Engineer: The target is a MIP18 family-like domain-containing protein from Lactobacillaceae: MATDEQKEKILTALENVIDPELGIDIVNLGLVYDVDLDEDGLATVNMTLTTMGCPLTDYLSDQINTALKVLPEVDDVDIELVWYPQWTPEMMSRYARISLGIG

The starting nanobody, numbered sequentially along its chain, is: QVQLVETGGGLVQPGGSLRLSCTASGFSITLYEMHWVRQAPGKGLEWLSSIFALSEYTSYADSVKGRFTISRDNAKNTLYLQMNSLQPDDTAVYFCARATYSRGRPLFDYWGQGTQVTVSS

Structure prediction before any mutation:
């Protein structure tokens, strides 16, 4: 189980992963529901997509792997898709909502 | 050590209000999805509300929507449940719980001891 410091490092690193259509990182978009890091250096990202049934793209998966493997504690990355609760625009941070003109 | 301590329960008349607090230690409540759950006498656990990690997004069970409000004060590391328009069937022990995810589903890994709320004339 990750310490708070490890969770913060992982979340900060994921802010470098930008959704190419919206121009906002996946953390501020509210797509990341949870992160963890085990004793073996496996980082797990529990996240969703804005459209149900849309597969995780190779681009996004590659960006997440690249962003997290910069961290010395991270040896491998597992991306777990979460479909419940369904993502809504209300899950975005205030910064992201303002950036996209949604309020 | 991770610890959650609920306070603010008590006896209240029907139609009254209470605010419950859940003070966390050993972790930051900003980093975890947090929940309120209750257990009425002789009944199972009933999920009431959640607040997402790192966001302002909240969710409510239909039974409490419009009457209860979940919030948190990150500086005090404290979760709140504002309960209005309380009725006798809201009588229960109220717990706060921390969630983590496993296989795309939330699981409660730590709970408080609970605080008793009694709604009676």
């Amino acid at each position: 189980m990750a310490t708070d410091e490890q969770k913060e490092k992982i979340l900060t690193a994921l802010e470098n992963v930008i959704d190419p259509e919206l121009g906002i990182d996946i953390v501020n978009l509210g797509l990341v529901y949870d992160v963890d890091l085990d004793e073996d250096g496996l980082a797990t990202v529990n996240m969703t997509l804005t459209t149900m049934g849309c597969p995780l793209t190779d681009y996004l998966s590659d960006q997440i792997n690249t962003a997290l493997k910069v961290l010395p504690e991270v040896d491998d990355v597992d991306i777990e898709l979460v479909w419940y609760p369904q993502w809504t625009p209300e899950m975005m941070s205030r910064y992201a909502r303002i950036s996209l003109g949604i309020g | 050590q991770v610890q959650l301590v609920e306070t603010g329960g008590g006896l209240v008349q029907p139609g009254g209000s209470l605010r419950l607090s859940c003070t966390a230690s050993g972790f930051s409540i900003t980093l975890y999805e947090m929940h309120w759950v209750r257990q009425a006498p002789g009944k199972g656990l009933e999920w009431l509300s959640s607040i997402f990690a790192l966001s302002e997004y909240t969710s409510y069970a239909d039974s409490v929507k419009g009457r209860f409000t979940i919030s948190r004060d990150n500086a005090k590391n404290t979760l709140y449940l504002q309960m209005n328009s309380l009725q006798p069937d809201d009588t229960a022990v109220y717990f706060c719980a921390r969630a983590t995810y496993s296989r795309g589903r939330p699981l409660f890994d730590y709970w408080g001891q609970g605080t008793q709320v009694t709604v009676s004339s």

Analyst: All structures and binding outcomes here are predictions, with no measurements behind them.

Engineer: What does T30R in the binder's CDR1 do?

Analyst: The calculation favors it. Thr30 has no lasting contact with the target, whereas Arg30 forms a salt bridge with target Glu8. The longer, positive side chain probably helps by reaching an acidic helix residue that threonine leaves unused. This design becomes the template, the running best on which the next step builds.

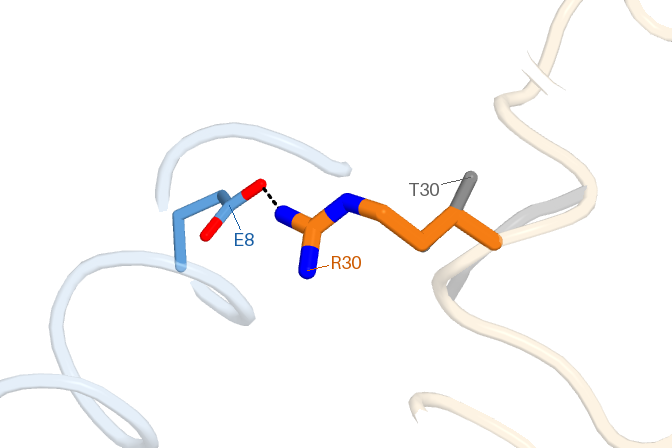
T30R beside target Glu8, with the old side chain gray, the new one orange and the target residue blue. These views use one predicted model apiece and draw its polar contacts as dashes; a bond that most other predictions lack is treated as absent in the text.

Engineer: What about F27N with L31N, both in CDR1?

Analyst: That pair is strongly disfavored. In the template, Phe27 grazes target Asp4, while Leu31 rests against target Asp4, Lys7 and Glu8. With two polar asparagines, the binder cannot be placed reliably. Lost hydrophobic packing may be responsible, though the substitutions cannot be judged separately. Neither is kept.

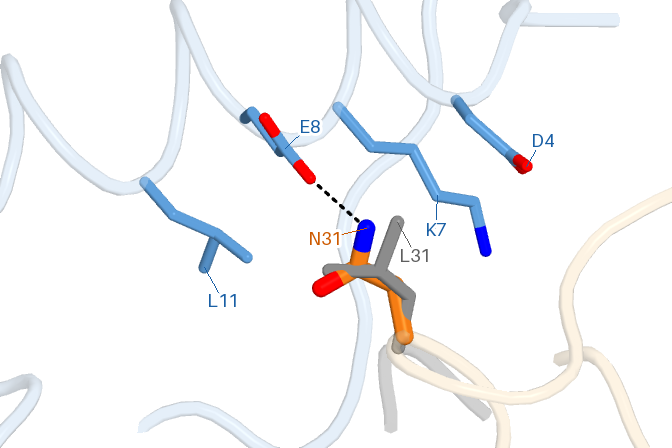
L31N with target Asp4, Lys7, Glu8 and Leu11.

Engineer: How does S28G fare in the same loop?

Analyst: The calculation is essentially indifferent, so the template keeps serine. Ser28 hydrogen-bonds to target Asp4 through both backbone and side chain, and glycine retains only the backbone bond. That suggests the hydroxyl contributes little.

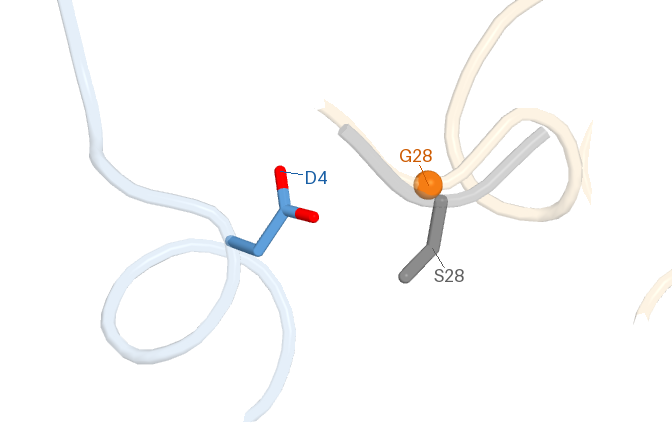
S28G beside target Asp4.

Engineer: And Y32W in CDR1 together with Y101L in CDR3?

Analyst: This step is disfavored, and the template stands. Trp32 keeps the tyrosine's contact with target Lys7, reaches Met1 and hydrogen-bonds to Asp4. Leu101 still meets target Asp34 and Asn46, but loses Tyr33, Val82 and the backbone hydrogen bond to Asp34. The whole binder also shifts, giving up some CDR2 contacts while its Arg103 gains a salt bridge to target Asp38. The new contacts apparently do not repay the losses.

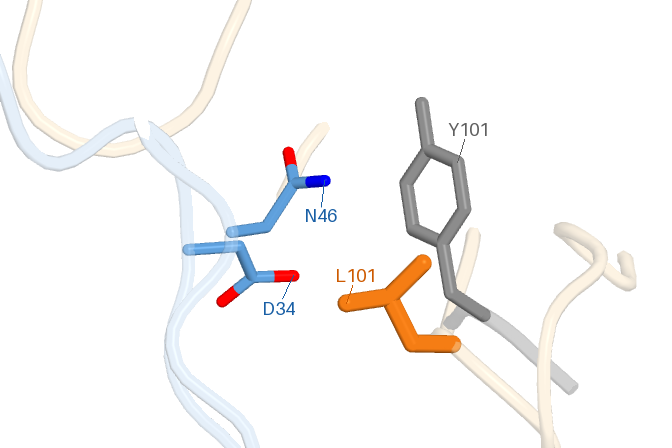
Y101L with target Asp34 and Asn46, the old binder laid onto the new pose.

Engineer: What happens with R30H plus S55T in CDR2?

Analyst: The calculation disfavors the combination, so it is dropped. His30 makes a hydrogen bond to target Glu8 in place of arginine's salt bridge. Ser55 only brushes target Met91, and threonine is similarly marginal against Met91 and Gly30. Since histidine is shorter and mostly uncharged, the missing charge pair is a plausible cause, but S55T could contribute.

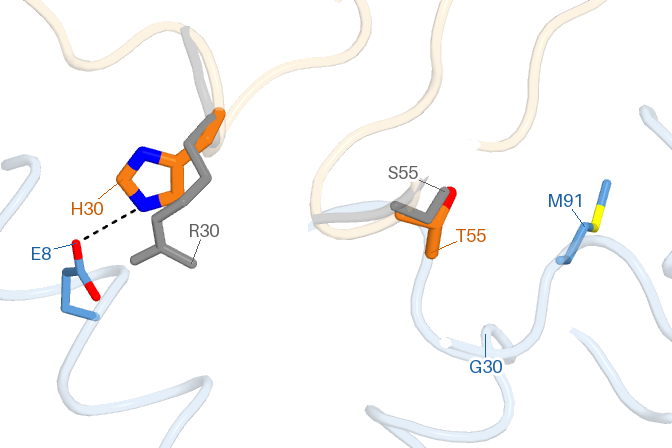
R30H and S55T with target Glu8, Gly30 and Met91.

Engineer: Suppose R30I is paired with F52Q in CDR2?

Analyst: They are heavily disfavored, and neither carries forward. Ile30 loses the bridge to target Glu8 and finds no stable partner. Phe52 lies against target Tyr33, Pro85 and Met91, of which glutamine retains only Met91. Binder Leu31 also loses target Lys7. The likely cost is shared between a lost salt bridge and a polar amide facing a hydrophobic patch.

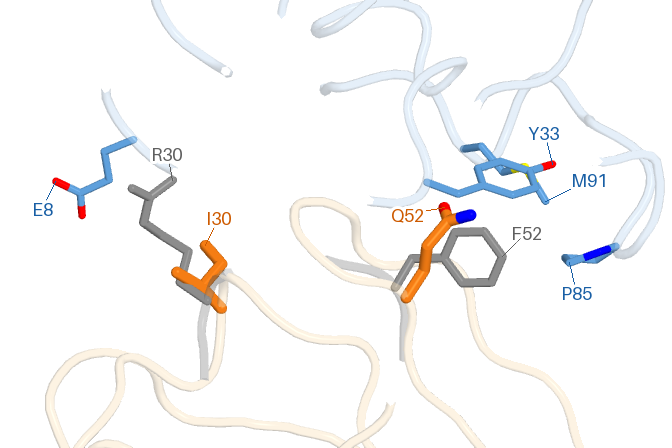
F52Q and R30I with target Glu8, Tyr33, Pro85 and Met91.

Engineer: What comes of Y32Q in CDR1 with Y57I in CDR2?

Analyst: The calculation disfavors them by a wide margin. Gln32 only skims target Lys7, where tyrosine packs against it. Ile57 keeps target Glu90 and Met91 but loses Thr88. Elsewhere, binder Phe52 trades target Tyr33 and Met91 for Tyr84, and binder Tyr101 loses Tyr33 too. One or both replaced rings may help seat the other interface residues, and the template retains both.

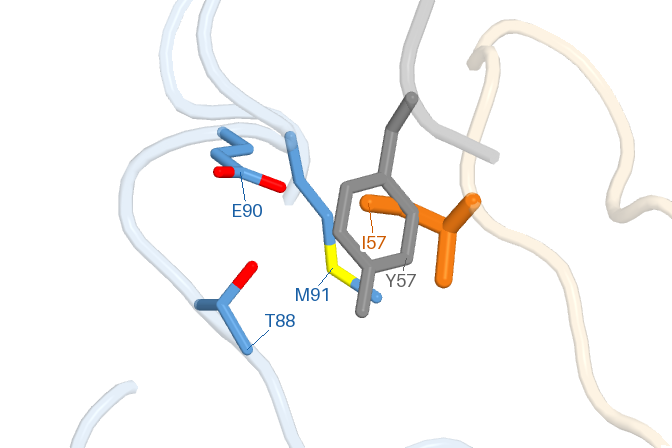
Y57I with target Thr88, Glu90 and Met91.

Engineer: How about F52A and Y57F, both in CDR2?

Analyst: These are disfavored and set aside. Alanine loses the phenylalanine's packing against target Tyr33, Pro85 and Met91, presumably because it is too short. Phe57, lacking the hydroxyl, keeps target Glu90 and Met91 but not Thr88. Either loss could account for the result.

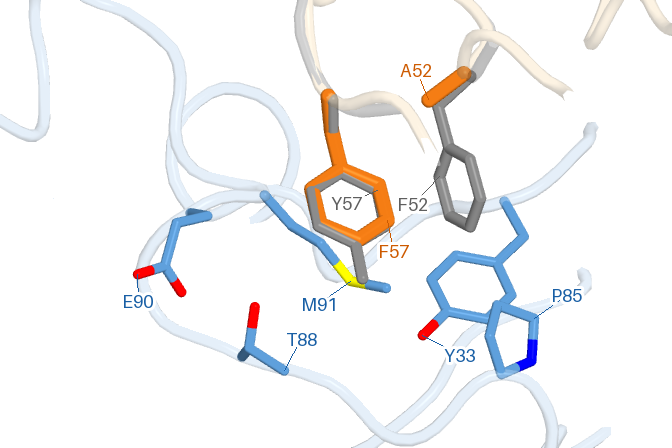
Y57F and F52A with target Tyr33, Pro85, Thr88, Glu90 and Met91.

Engineer: What does R30T do alongside F108L in CDR3?

Analyst: The calculation disfavors this step, leaving the template unchanged. Returning to Thr30 removes the salt bridge with target Glu8, while binder position 108 has no persistent target contact as either residue. This fits the earlier preference for arginine, although an effect of Leu108 within the nanobody cannot be excluded.

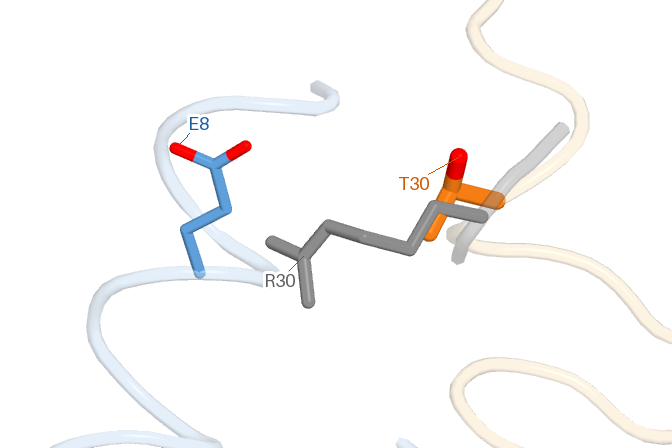
R30T beside target Glu8.

Engineer: And Y101E alone, in CDR3?

Analyst: It is strongly disfavored, so tyrosine stays. Tyr101 packs against target Tyr33, Asp34, Asn46 and Val82, with a backbone hydrogen bond to Asp34. The glutamate variant has no dependable predicted placement. It removes a broad ring and would put negative charge near target Asp34, both plausible reasons for a poor fit against these strands.

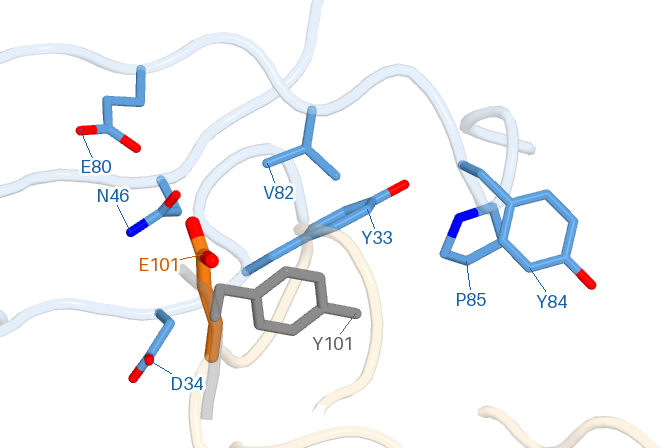
Y101E laid onto the earlier design's pose, with target Tyr33, Asp34, Asn46, Glu80, Val82, Tyr84 and Pro85.

Engineer: What about F52L in CDR2?

Analyst: Leucine is favored by the calculation and enters the template. It keeps the contacts with target Pro85 and Met91, though not Tyr33 in this comparison, and binder Tyr57 now reaches Pro85 as well. A smaller side chain that is still hydrophobic may let the neighboring tyrosine settle against the target.

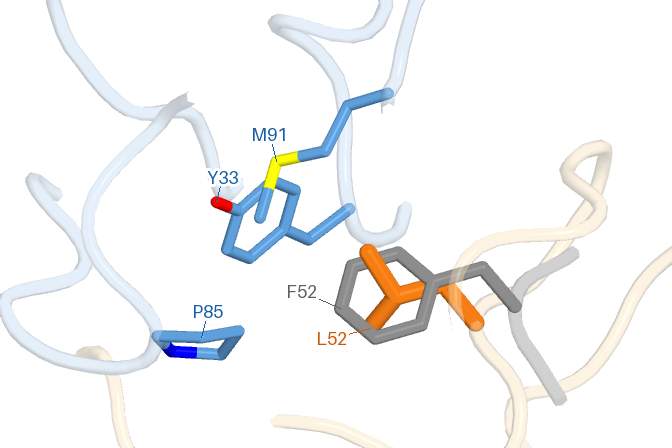
F52L with target Tyr33, Pro85 and Met91.

Engineer: How does L52W compare with that template?

Analyst: Tryptophan is sharply disfavored, and Leu52 remains. Both touch target Pro85 and Met91, but with the larger residue binder Tyr57 loses Pro85. Hydrogen bonds appear from binder Ser28 and Thr100 to target Asp4 and Asp34, respectively, without rescuing the design. Crowding by the bulky indole is a reasonable interpretation.

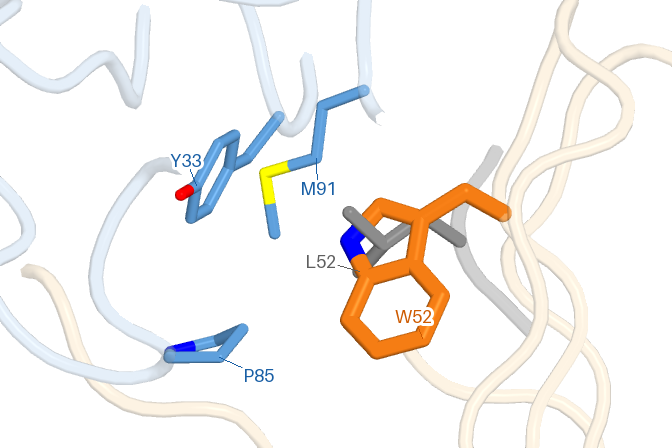
L52W with target Tyr33, Pro85 and Met91.

Engineer: What follows from F27Y in CDR1 with L54I in CDR2?

Analyst: The calculation favors the pair, and both join the template. Their own contacts hardly change: Tyr27 still grazes target Asp4, and Ile54 still rests on target Leu11. Elsewhere, binder Ser28 gains a hydrogen bond to Asp4, and binder Ser55 and Tyr57 gain packing against target Met91 and Thr88, respectively. Binder Gly104 loses a backbone bond to target Asn46. The loops may be settling differently, but the contacts single out neither substitution.

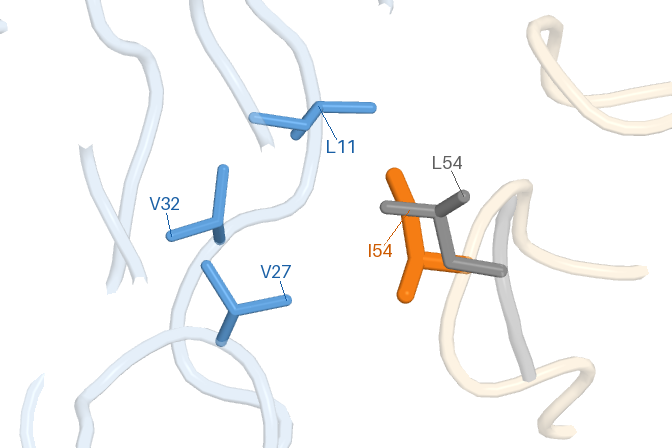
L54I with target Leu11, Val27 and Val32.

Engineer: And L52Y on this background?

Analyst: It is disfavored by a large margin and discarded. In this template Leu52 contacts target Tyr33, Pro85 and Met91, whereas tyrosine keeps only Pro85. Binder Tyr57 again loses Pro85. Together with phenylalanine and tryptophan, this suggests that an aromatic ring here hinders the neighbor's packing.

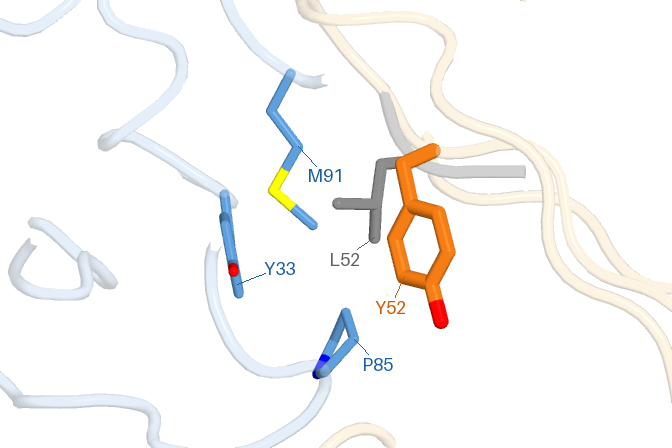
L52Y with target Tyr33, Pro85 and Met91.

Engineer: What about S28K in CDR1 with A53I in CDR2?

Analyst: This step is favored by the calculation and becomes the template. Lys28 keeps the backbone bond to target Asp4, replaces serine's side-chain bond with packing, and adds a salt bridge to target Glu8. Ile53 packs against target Tyr33, which alanine scarcely reaches. Binder Ile54 moves from target Leu11 to Val27, and binder Arg103 and Gly104 gain backbone hydrogen bonds to target Glu80. Added charge pairing and hydrophobic contact may both help, but their shares are unresolved.

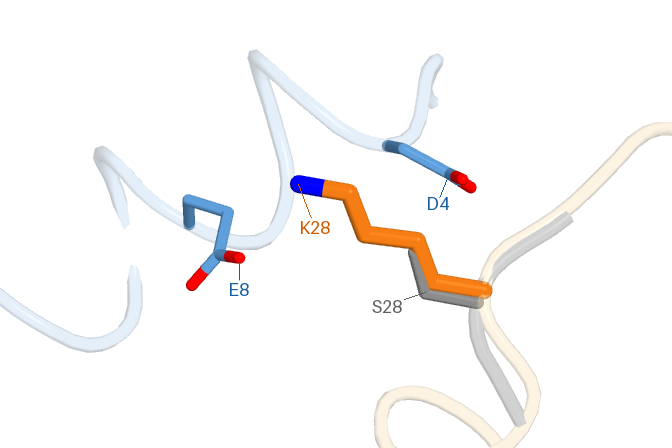
S28K with target Asp4 and Glu8.

Engineer: How does Y57L in CDR2 fare by itself?

Analyst: The calculation strongly disfavors it, so the template keeps Tyr57. The tyrosine spans target Pro85, Thr88, Glu90 and Met91, while leucine holds only Glu90 and Met91. Binder Leu52 also loses target Pro85, and binder Ile53 loses target Tyr33. The tyrosine therefore seems to support packing across CDR2.

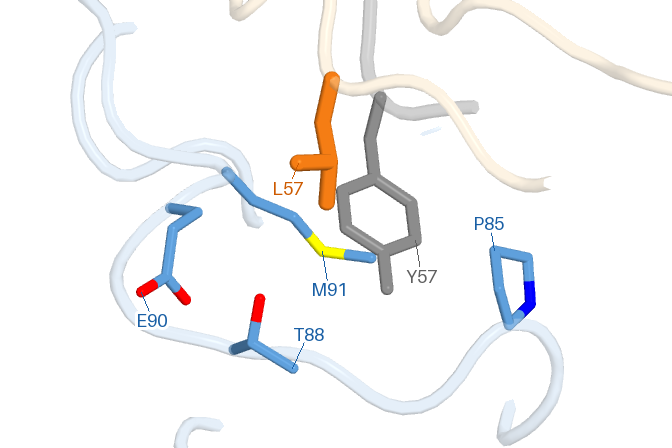
Y57L with target Pro85, Thr88, Glu90 and Met91.

Engineer: And Y57L combined with Y101L?

Analyst: The combination is heavily disfavored and is not kept. In the template, Tyr57 covers the patch around target Met91, and Tyr101 meets target Asp34, Asn46 and Val82. With both replaced, no trustworthy binding arrangement emerges. Leucines probably cannot cover the same surfaces, though Y57L is so costly alone that the share of Y101L is unclear.

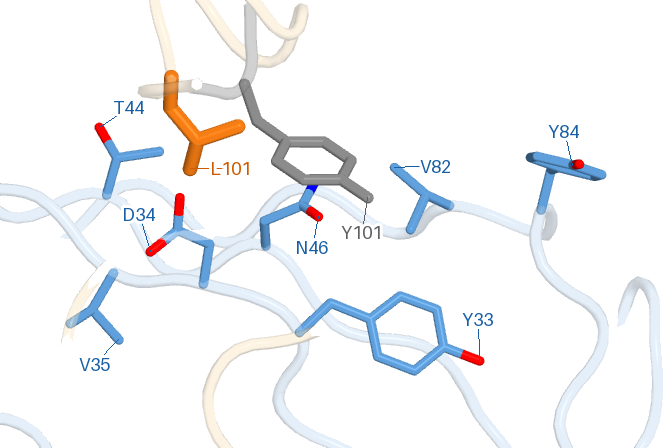
Y101L with target Tyr33, Asp34, Val35, Thr44, Asn46, Val82 and Tyr84.

Engineer: Which design comes out best overall?

Analyst: It is the template carrying F27Y, S28K, T30R, F52L, A53I and L54I. The calculation strongly favors it over the start and predicts its interface with confidence. Its sequence is: QVQLVETGGGLVQPGGSLRLSCTASGYKIRLYEMHWVRQAPGKGLEWLSSILIISEYTSYADSVKGRFTISRDNAKNTLYLQMNSLQPDDTAVYFCARATYSRGRPLFDYWGQGTQVTVSS

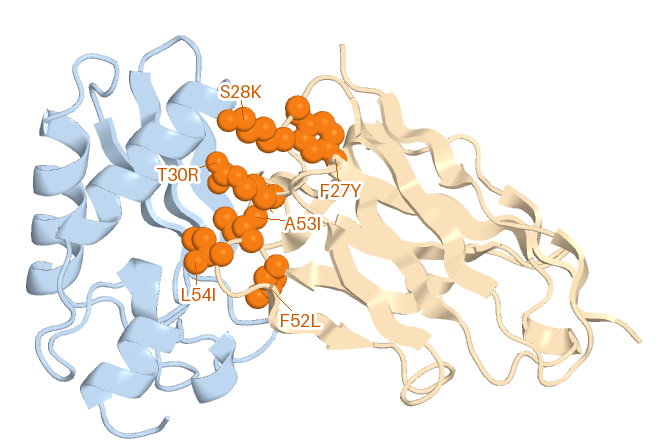
The final complex, with the target pale blue, the binder pale orange and side chains that differ from the start as orange spheres.

Engineer: What does this target want from a binder?

Analyst: The predictions favor long, positive side chains in CDR1 facing the target helix that bears Asp4 and Glu8. Binder Arg30 has the clearest support, and Lys28 pairs with the same glutamate. Beside them, binder Leu31 and Tyr32 supply packing.

In CDR2, they favor a medium-sized aliphatic residue, Leu52, next to Tyr57, together covering target Pro85 and Met91. Binder Ile53 and Ile54 extend the hydrophobic contact to target Tyr33 and Val27, although they, like Tyr27 and Lys28, are supported only by paired substitutions. In CDR3, they favor keeping Tyr101 against target Asp34, Asn46 and Val82.

For predicted binding, the things to avoid are aromatic rings at binder position 52, especially tryptophan and tyrosine, leucine at 57 and glutamate at 101. Paired substitutions also caution against giving up the charge at 30, using alanine or glutamine at 52, or putting polar amides at 27, 31 and 32.